A tyrosine, one of two side by side on a helix, marks the site studied here on an actinomycete RNA polymerase sigma-24 subunit of the ECF subfamily. Around the pair lie leucines, a methionine and several arginines, also mostly in helices.

The target's sequence is: MTSEVSQSFDQVVGSSERRLLRVALMLSGSAHTAEDLVQSVFARAHRRWSRIGALEHPEAYLRTMVVNEFLSWRRRLKNRELPTAELTETPTTEDIGARQAQRDAAWRLLATLPRRQRAVLVLRYYEDLPDDEIAAVLNCTASTVRSNAARGLASLRAELPADEEC

The starting design, a 66-residue minibinder, is: DDEEDLLEELKSDIKYYKSIYNDLEEELEEEEDEEGREELEERLEHVKERIKFLMILYYIYARIFQ

Folding the sequences together gives this model.
Amino acid sequence: MTSEVSQSFDQVVGSSERRLLRVALMLSGSAHTAEDLVQSVFARAHRRWSRIGALEHPEAYLRTMVVNEFLSWRRRLKNRELPTAELTETPTTEDIGARQAQRDAAWRLLATLPRRQRAVLVLRYYEDLPDDEIAAVLNCTASTVRSNAARGLASLRAELPADEEC
Amino acid sequence: DDEEDLLEELKSDIKYYKSIYNDLEEELEEEEDEEGREELEERLEHVKERIKFLMILYYIYARIFQ
Repeated sequence: MTSEVSQSFDQVVGSSERRLLRVALMLSGSAHTAEDLVQSVFARAHRRWSRIGALEHPEAYLRTMVVNEFLSWRRRLKNRELPTAELTETPTTEDIGARQAQRDAAWRLLATLPRRQRAVLVLRYYEDLPDDEIAAVLNCTASTVRSNAARGLASLRAELPADEEC
Repeated sequence: DDEEDLLEELKSDIKYYKSIYNDLEEELEEEEDEEGREELEERLEHVKERIKFLMILYYIYARIFQ
């Protein structure tokens, strides 16, 4: 009876992997790191699936695991941090130079944000979570969430114009 | 492919929130109540911050996927 209410691991992975990879990409700025984060989370979740699959929102639980895996990720292998902007290749044409400069600036900005500030902004603006839910995900207070958001937003206000076209 | 879908999704979200921003600006121009104006200004600032962050995400993804 309880197994009929539990969602299968393969179903939840199949429906959530793409979104989780996107969140991990936004946090880490690296496709390789994002894949490692999500694979580590899926391996841990698989071992605990009888409990996680019975939750009301197992996909939200997996998202929390991804965010916390990112935040707990150590600097022992510092070559696996966000790449520095100075290592980007020089634009090859004048036509794409302005867009490449915007991409490089966004990359430099992401690379300088503390990981917790980055996580707060992704959860607030990409995942559209209220601050109380973000506080629960990060195991901190809503006041801490607001403080981290304010600091991260101040950095963003300095770098890119609001009406920039995509 | 997943990369193009993500960039298109972000671009669509940015366009949507720019439309919301314009709607809120029109509403603010018509609002005479001081409390109402303050509430709309807070919503405008929040939407503006969301647009900026989504644009940063768009450029980061575009950089990753080239």

Every structure and outcome below is computed rather than measured, with each effect judged from how a modelled interface is rated. Each variant is compared with the parent, the best design up to that point, and substitutions always refer to the binder.

At the outset, the binder's first helix lies against target R18, R19, R22 and Y126. Its second runs from the target's Y125 and D128 past L156 and L160 to A106, L110, L25 and M26.

What does R50Y+Y61W, a pair of substitutions in the second helix, do to the starting design? Predicted affinity decreases. In the parent, binder R50 forms a salt bridge with target D128 and a hydrogen bond to the backbone of Y125, while binder Y61 rests on target L25 and M26. The variant cannot be placed reliably, so its contacts are unknown. The lost charge or the bulkier ring could be responsible, and the parent stays.

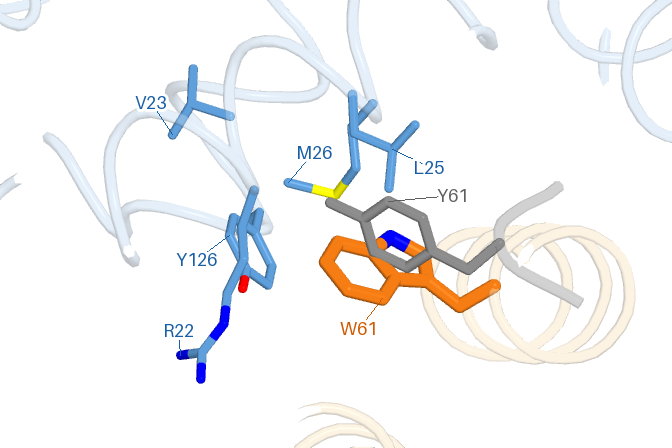
Y61W near target R22, L25, M26 and Y126, with the old side chain in gray, the new one in orange and target residues in blue. Throughout, dashed lines are the polar contacts of just the one model drawn; a bond that most other predictions lack is treated as absent in the text.

How does H46F+E49R fare, in the same helix? It brings a predicted loss and is set aside. Binder H46 and E49 both lean on target Y125 in the parent, and E49 also hydrogen bonds to it and touches L153. No dependable pose emerges for the variant. An arginine at 49 might be repelled by nearby target R157, but its effect cannot be separated from that of the phenylalanine.

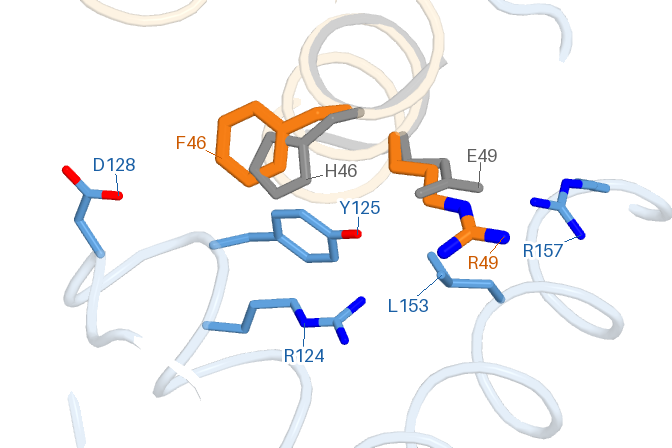
H46F+E49R overlaid on the parent's pose, near target R124, Y125, L153 and R157.

What happens with L6Q, in the first helix? Predicted affinity falls, and leucine stays. Binder L6 lies against target R22, whose side chain has a hydrocarbon stem beneath its charged tip. The variant's placement is uncertain, but this is a lone substitution, and a fair inference is that a polar amide suits the spot less well than a nonpolar side chain.

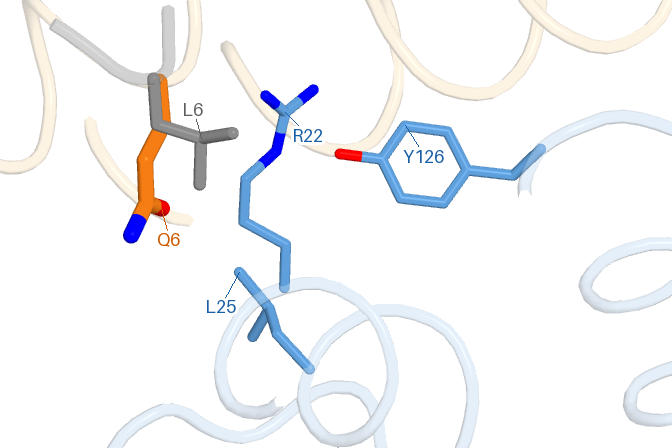
L6Q beside target R22, L25 and Y126.

What comes of K52Y, midway along the second helix? The result is a large predicted gain. Binder K52 only grazes target R157, another positive residue. The tyrosine settles against target L153, L156, R157 and A162 and hydrogen bonds to the backbone of L156, R157 and L160. Binder L54 also gains contact with target Y126. Tyrosine seems to suit this corner because its ring covers nonpolar surface while its hydroxyl can pair with exposed backbone. The variant becomes the parent.

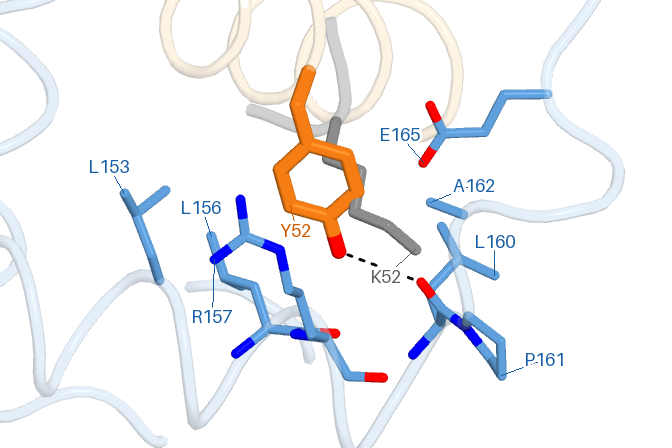
K52Y among target L153, L156, R157, L160 and A162.

How does the new parent respond to D2F, at the start of the first helix? Predicted affinity increases, and the substitution is carried forward. Binder D2 has a salt bridge with target R18 and a backbone hydrogen bond with R22. The phenylalanine gives these up and lies across target L21, R22 and L25. Covering those leucines is probably worth more than an ion pair at the interface's edge, where water competes for both charges.

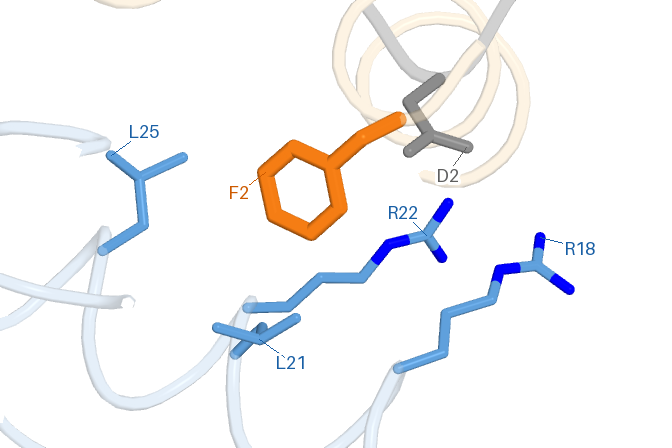
D2F next to target R18, L21, R22 and L25.

What is the effect of E49D, which shortens an acidic side chain? Predicted affinity is about the same. The aspartate keeps the glutamate's contact with target Y125 and L153, but trades the hydrogen bond to Y125 for a salt bridge with R157. Binder M55 also picks up target C166. One polar interaction appears to offset the other, and the parent retains E49.

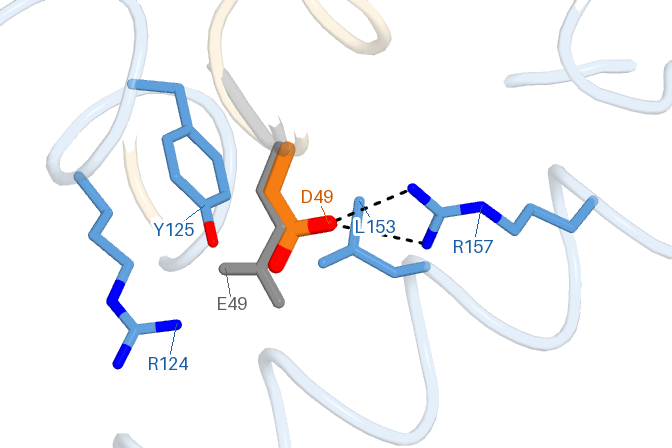
E49D near target Y125, L153 and R157.

And Q66D, at the binder's C-terminus? There is no appreciable predicted change, so Q66 remains. Glutamine and aspartate alike only brush target R103. An acid near an arginine could form a salt bridge, but none appears, perhaps because the chain end is too loosely held.

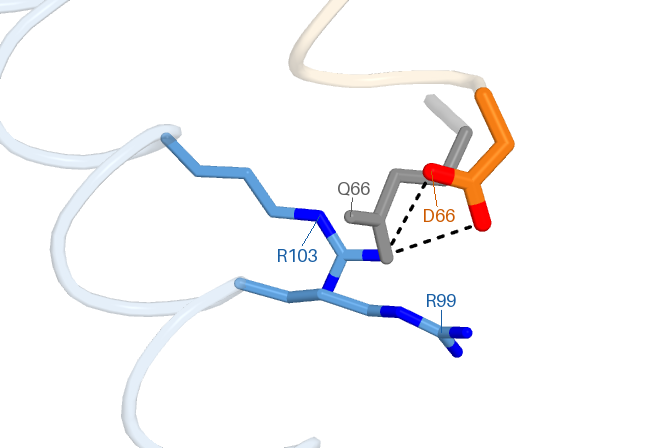
Q66D with target R99 and R103.

Where does R50N+L57R, in the second helix, lead? Predicted affinity drops steeply, and the model finds no convincing placement. The pair removes binder R50's salt bridge to target D128 and puts a charge where binder L57 nestles against target M26 and Y126. Burying an arginine on that nonpolar surface is a plausible cause, though the asparagine may contribute. Neither is kept.

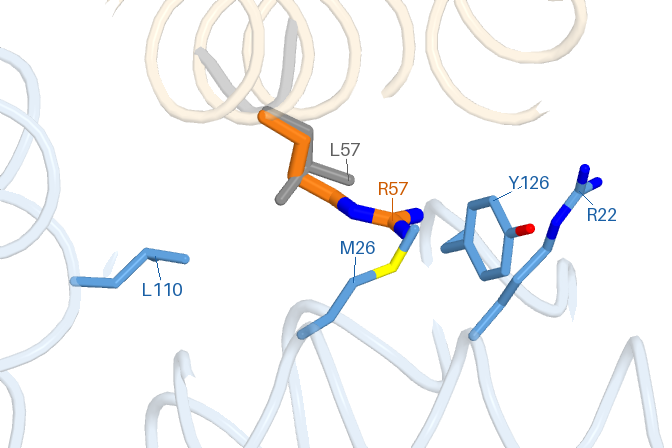
L57R overlaid on the parent's pose, near target R22, M26, L110 and Y126.

What does L6Q+E9A do to the first helix's hold? It produces a large predicted loss. The glutamine touches target R22 and L25 and hydrogen bonds to R22, but the alanine hardly reaches that arginine, so binder E9's salt bridge is gone. Other contacts shift: binder F2 leaves target R22, F53 leaves L110 and L57 leaves Y126, while binder E3, L10 and I56 find target A31, M26 and L156, respectively. Since L6Q alone also lowers predicted affinity, the missing salt bridge cannot take all the blame. The parent stands.

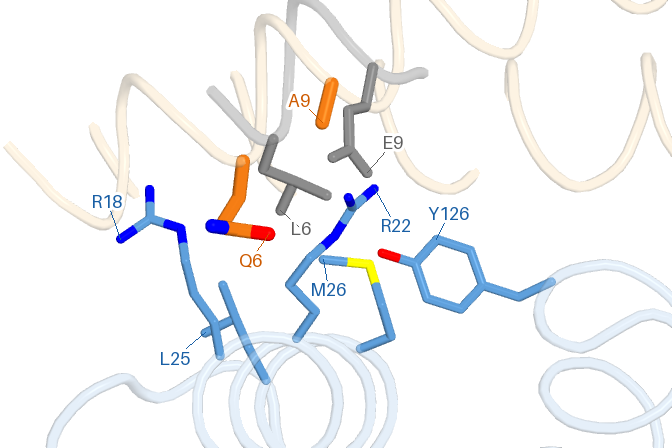
L6Q+E9A facing target R18, R22, L25, M26 and Y126.

What follows from I60V+Y61F, late in the second helix? Predicted affinity rises, and both substitutions pass into the next parent. Valine meets the same target residues as isoleucine: A106, W107, L109 and L110. Phenylalanine stays on target L25 and M26, without the tyrosine's hydrogen bond to the L25 backbone. Binder I56 gains target L156 and binder I64 gains W107, while binder F53 loses L110. Slightly smaller side chains may let the helix seat better, but neither substitution can be credited alone.

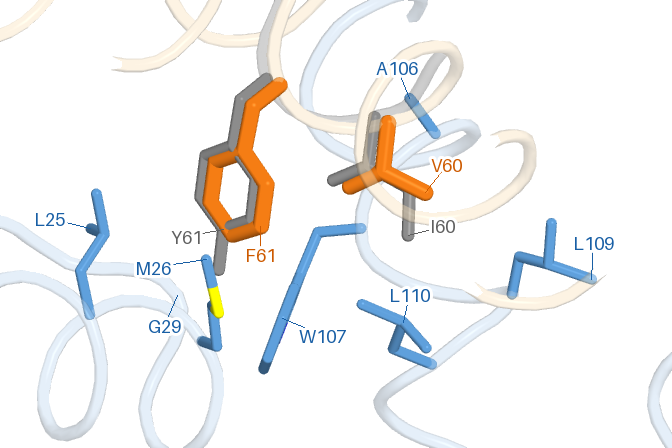
I60V+Y61F against target L25, M26, A106, W107, L109 and L110.

How does D1T, at the binder's N-terminus, compare? Predicted affinity holds level. Neither aspartate nor threonine makes lasting contact with the target, which probably explains the indifference. The parent keeps D1.

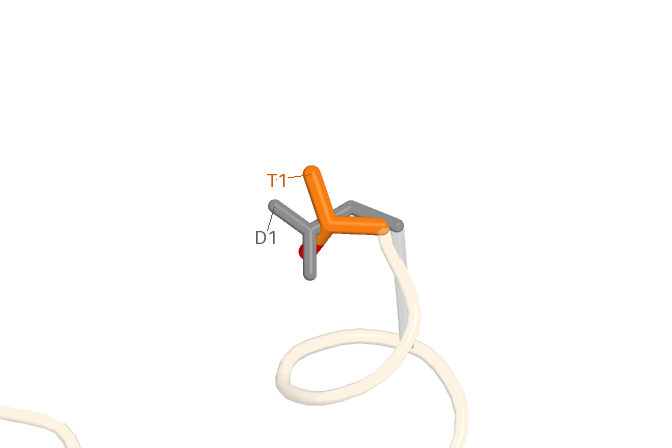
D1T, with no target residue close enough to be drawn.

What about L6F+R50Q, with one substitution in each helix? The prediction is essentially unchanged, and the pair is not adopted. Phenylalanine extends binder L6's contact with target R22 and M26 to L25 and Y126. Glutamine preserves binder R50's contact with target Y125, including the hydrogen bond to its backbone, and replaces the D128 salt bridge with a hydrogen bond. Binder H46 loses target R124. A positive charge at 50 therefore looks dispensable, at least in this pairing.

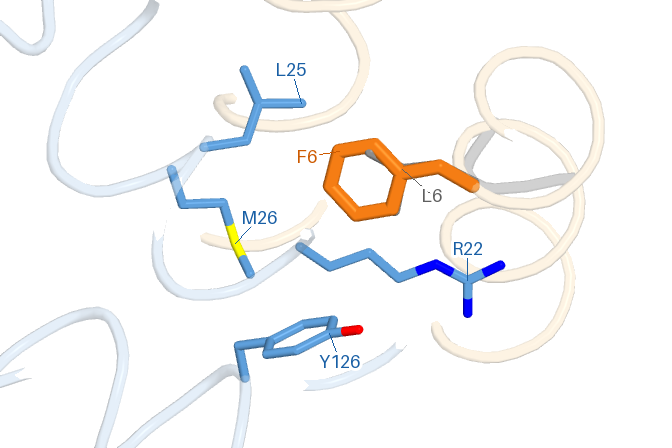
L6F beside target R22, L25, M26 and Y126.

How does E45Q+R63I, toward opposite ends of the second helix, turn out? Neither a gain nor a loss is predicted. Binder residue 45 only skims target R157, whether charged or neutral. Isoleucine at 63 keeps the arginine's contact with target A106 and adds Q102, while binder Y59 loses target L160. Both positions seem peripheral, and the parent is retained.

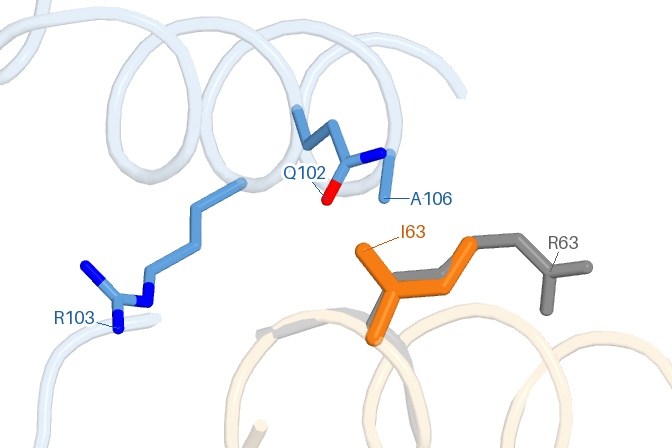
R63I near target Q102, R103 and A106.

What is the outcome of Y52I+F53K, at neighboring positions in the second helix? Predicted affinity decreases sharply, and the variant has no trustworthy pose. Isoleucine lacks the ring and hydroxyl that binder Y52 presents to the target around L156 and R157. Lysine puts a charge where binder F53 sits among target L121, V122, Y125 and L156. Either could be costly, and their shares are unknown. Both aromatic residues stay.

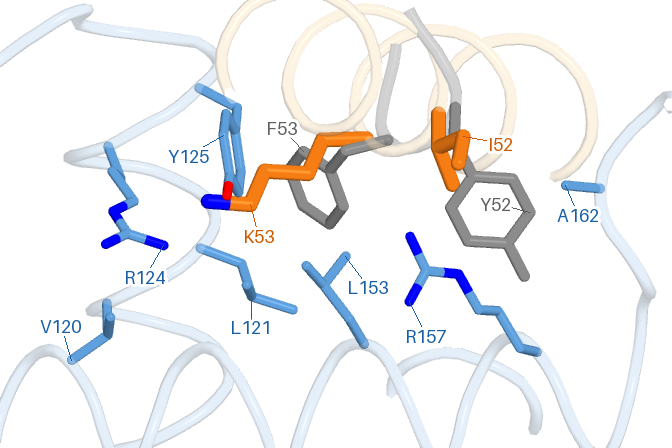
Y52I+F53K overlaid on the parent's pose, near target L121, Y125, L153, R157 and A162.

What does L6F do by itself? It leaves predicted affinity much as it is. The ring again adds target L25 and Y126 to the leucine's R22 and M26, while binder Q66 loses a backbone hydrogen bond with target R103. Wider contact is no guarantee of a predicted gain, and leucine, which is kept, appears sufficient. This result also suggests that R50Q is roughly neutral in the earlier pair.

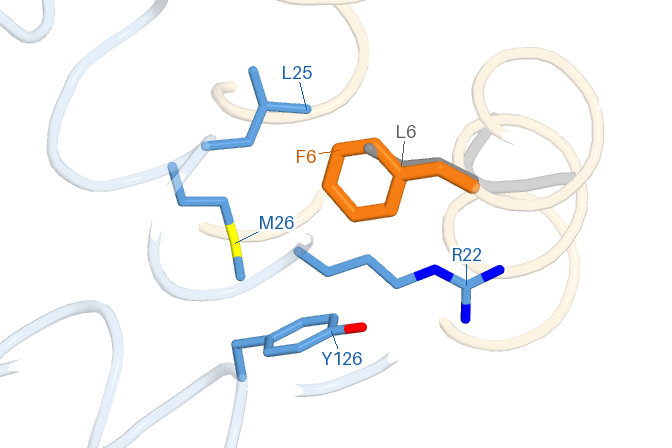
L6F alone, with target R22, L25, M26 and Y126.

How does D33S+I64M perform, with one substitution in a loop and one near the C-terminus? The variant is on a par with the parent in predicted affinity. Binder residue 33 has no persistent target contact in either form. Methionine at 64 holds the isoleucine's contact with target W107 and also reaches G29. Either nonpolar side chain seems adequate, and neither substitution is carried forward.

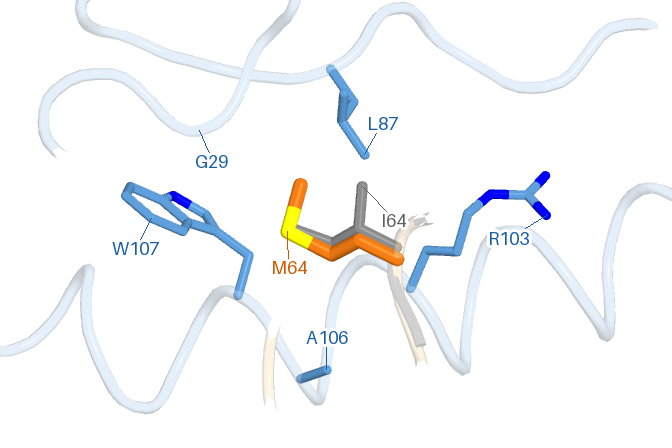
I64M near target G29, A106 and W107.

What results from E49R+L57R, which puts two arginines on the second helix? A heavy predicted loss follows, with no reliable model of the complex. In the parent, binder E49 hydrogen bonds to target Y125 and touches L153, and binder L57 covers target M26 and Y126. Each arginine also appears in an earlier variant with a predicted loss, but never alone. Charge repulsion at 49 and charge burial at 57 thus remain inferences, and the parent is unchanged.

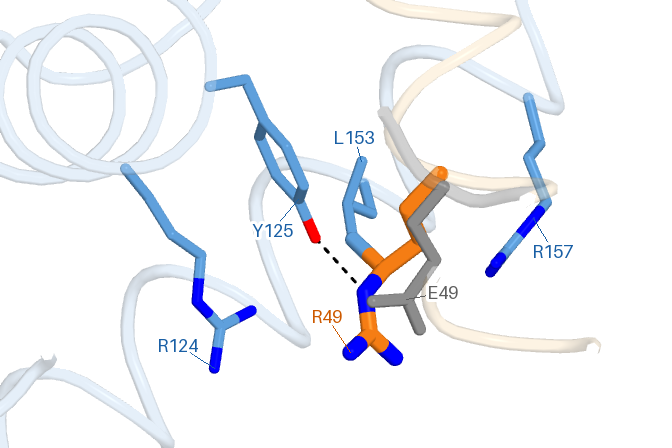
E49R near target R124, Y125, L153 and R157.

How does E49D fare in a parent that now includes I60V+Y61F? Once more, predicted affinity hardly moves. The aspartate stays against target Y125 and L153 and exchanges the Y125 hydrogen bond for a salt bridge with R157. Either acid appears to serve, and E49 remains.

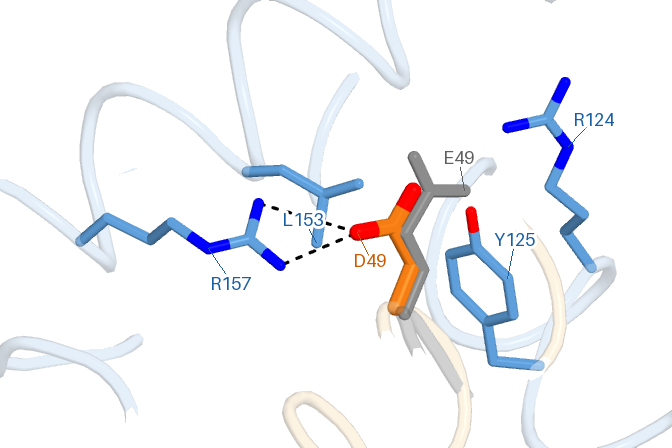
E49D in the later parent, with target R124, Y125, L153 and R157.

The best design overall carries D2F+K52Y+I60V+Y61F. Its interface is modelled with confidence, and its predicted affinity is far above that of the starting design.

Its sequence is: DFEEDLLEELKSDIKYYKSIYNDLEEELEEEEDEEGREELEERLEHVKERIYFLMILYYVFARIFQ

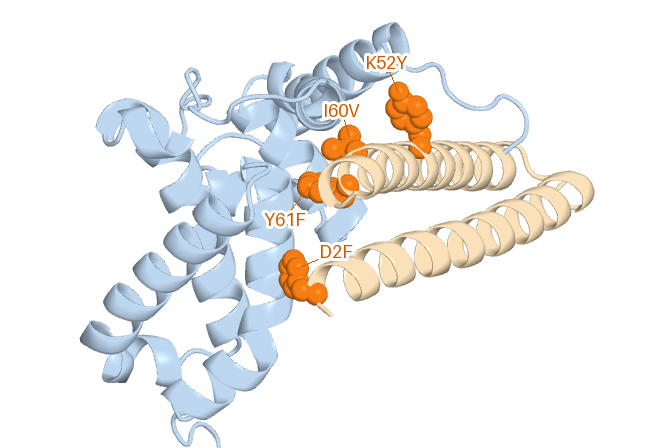
The whole final complex, with the target in pale blue, the binder in pale orange and side chains that differ from the start as orange spheres.

For this target, the predictions favor a continuous nonpolar face on the binder's second helix, with polar partners along its edge. The clearest preference is for tyrosine at binder position 52, where it covers target L153 and L156 and bonds to the nearby backbone. Binder F53 lies among target L121, V122, Y125 and L156, and binder L57 against M26 and Y126. Binder V60 and F61, favored as a pair, extend that face over target A106, W107, L109, L110, L25 and M26.

On the first helix, the predictions favor phenylalanine at 2 over target L21 and L25, and leucine or phenylalanine at 6. Binder E9, paired with target R19 and R22, is prudent to retain. Near target Y125, either acid serves at 49, and arginine or glutamine at 50. The substitutions tried at the chain ends and at 33, 45, 63 and 64 make little predicted difference.

The predictions argue against glutamine at 6. They also caution against positive charges at 49, 53 and 57, and against giving up Y52, although that evidence comes from paired substitutions.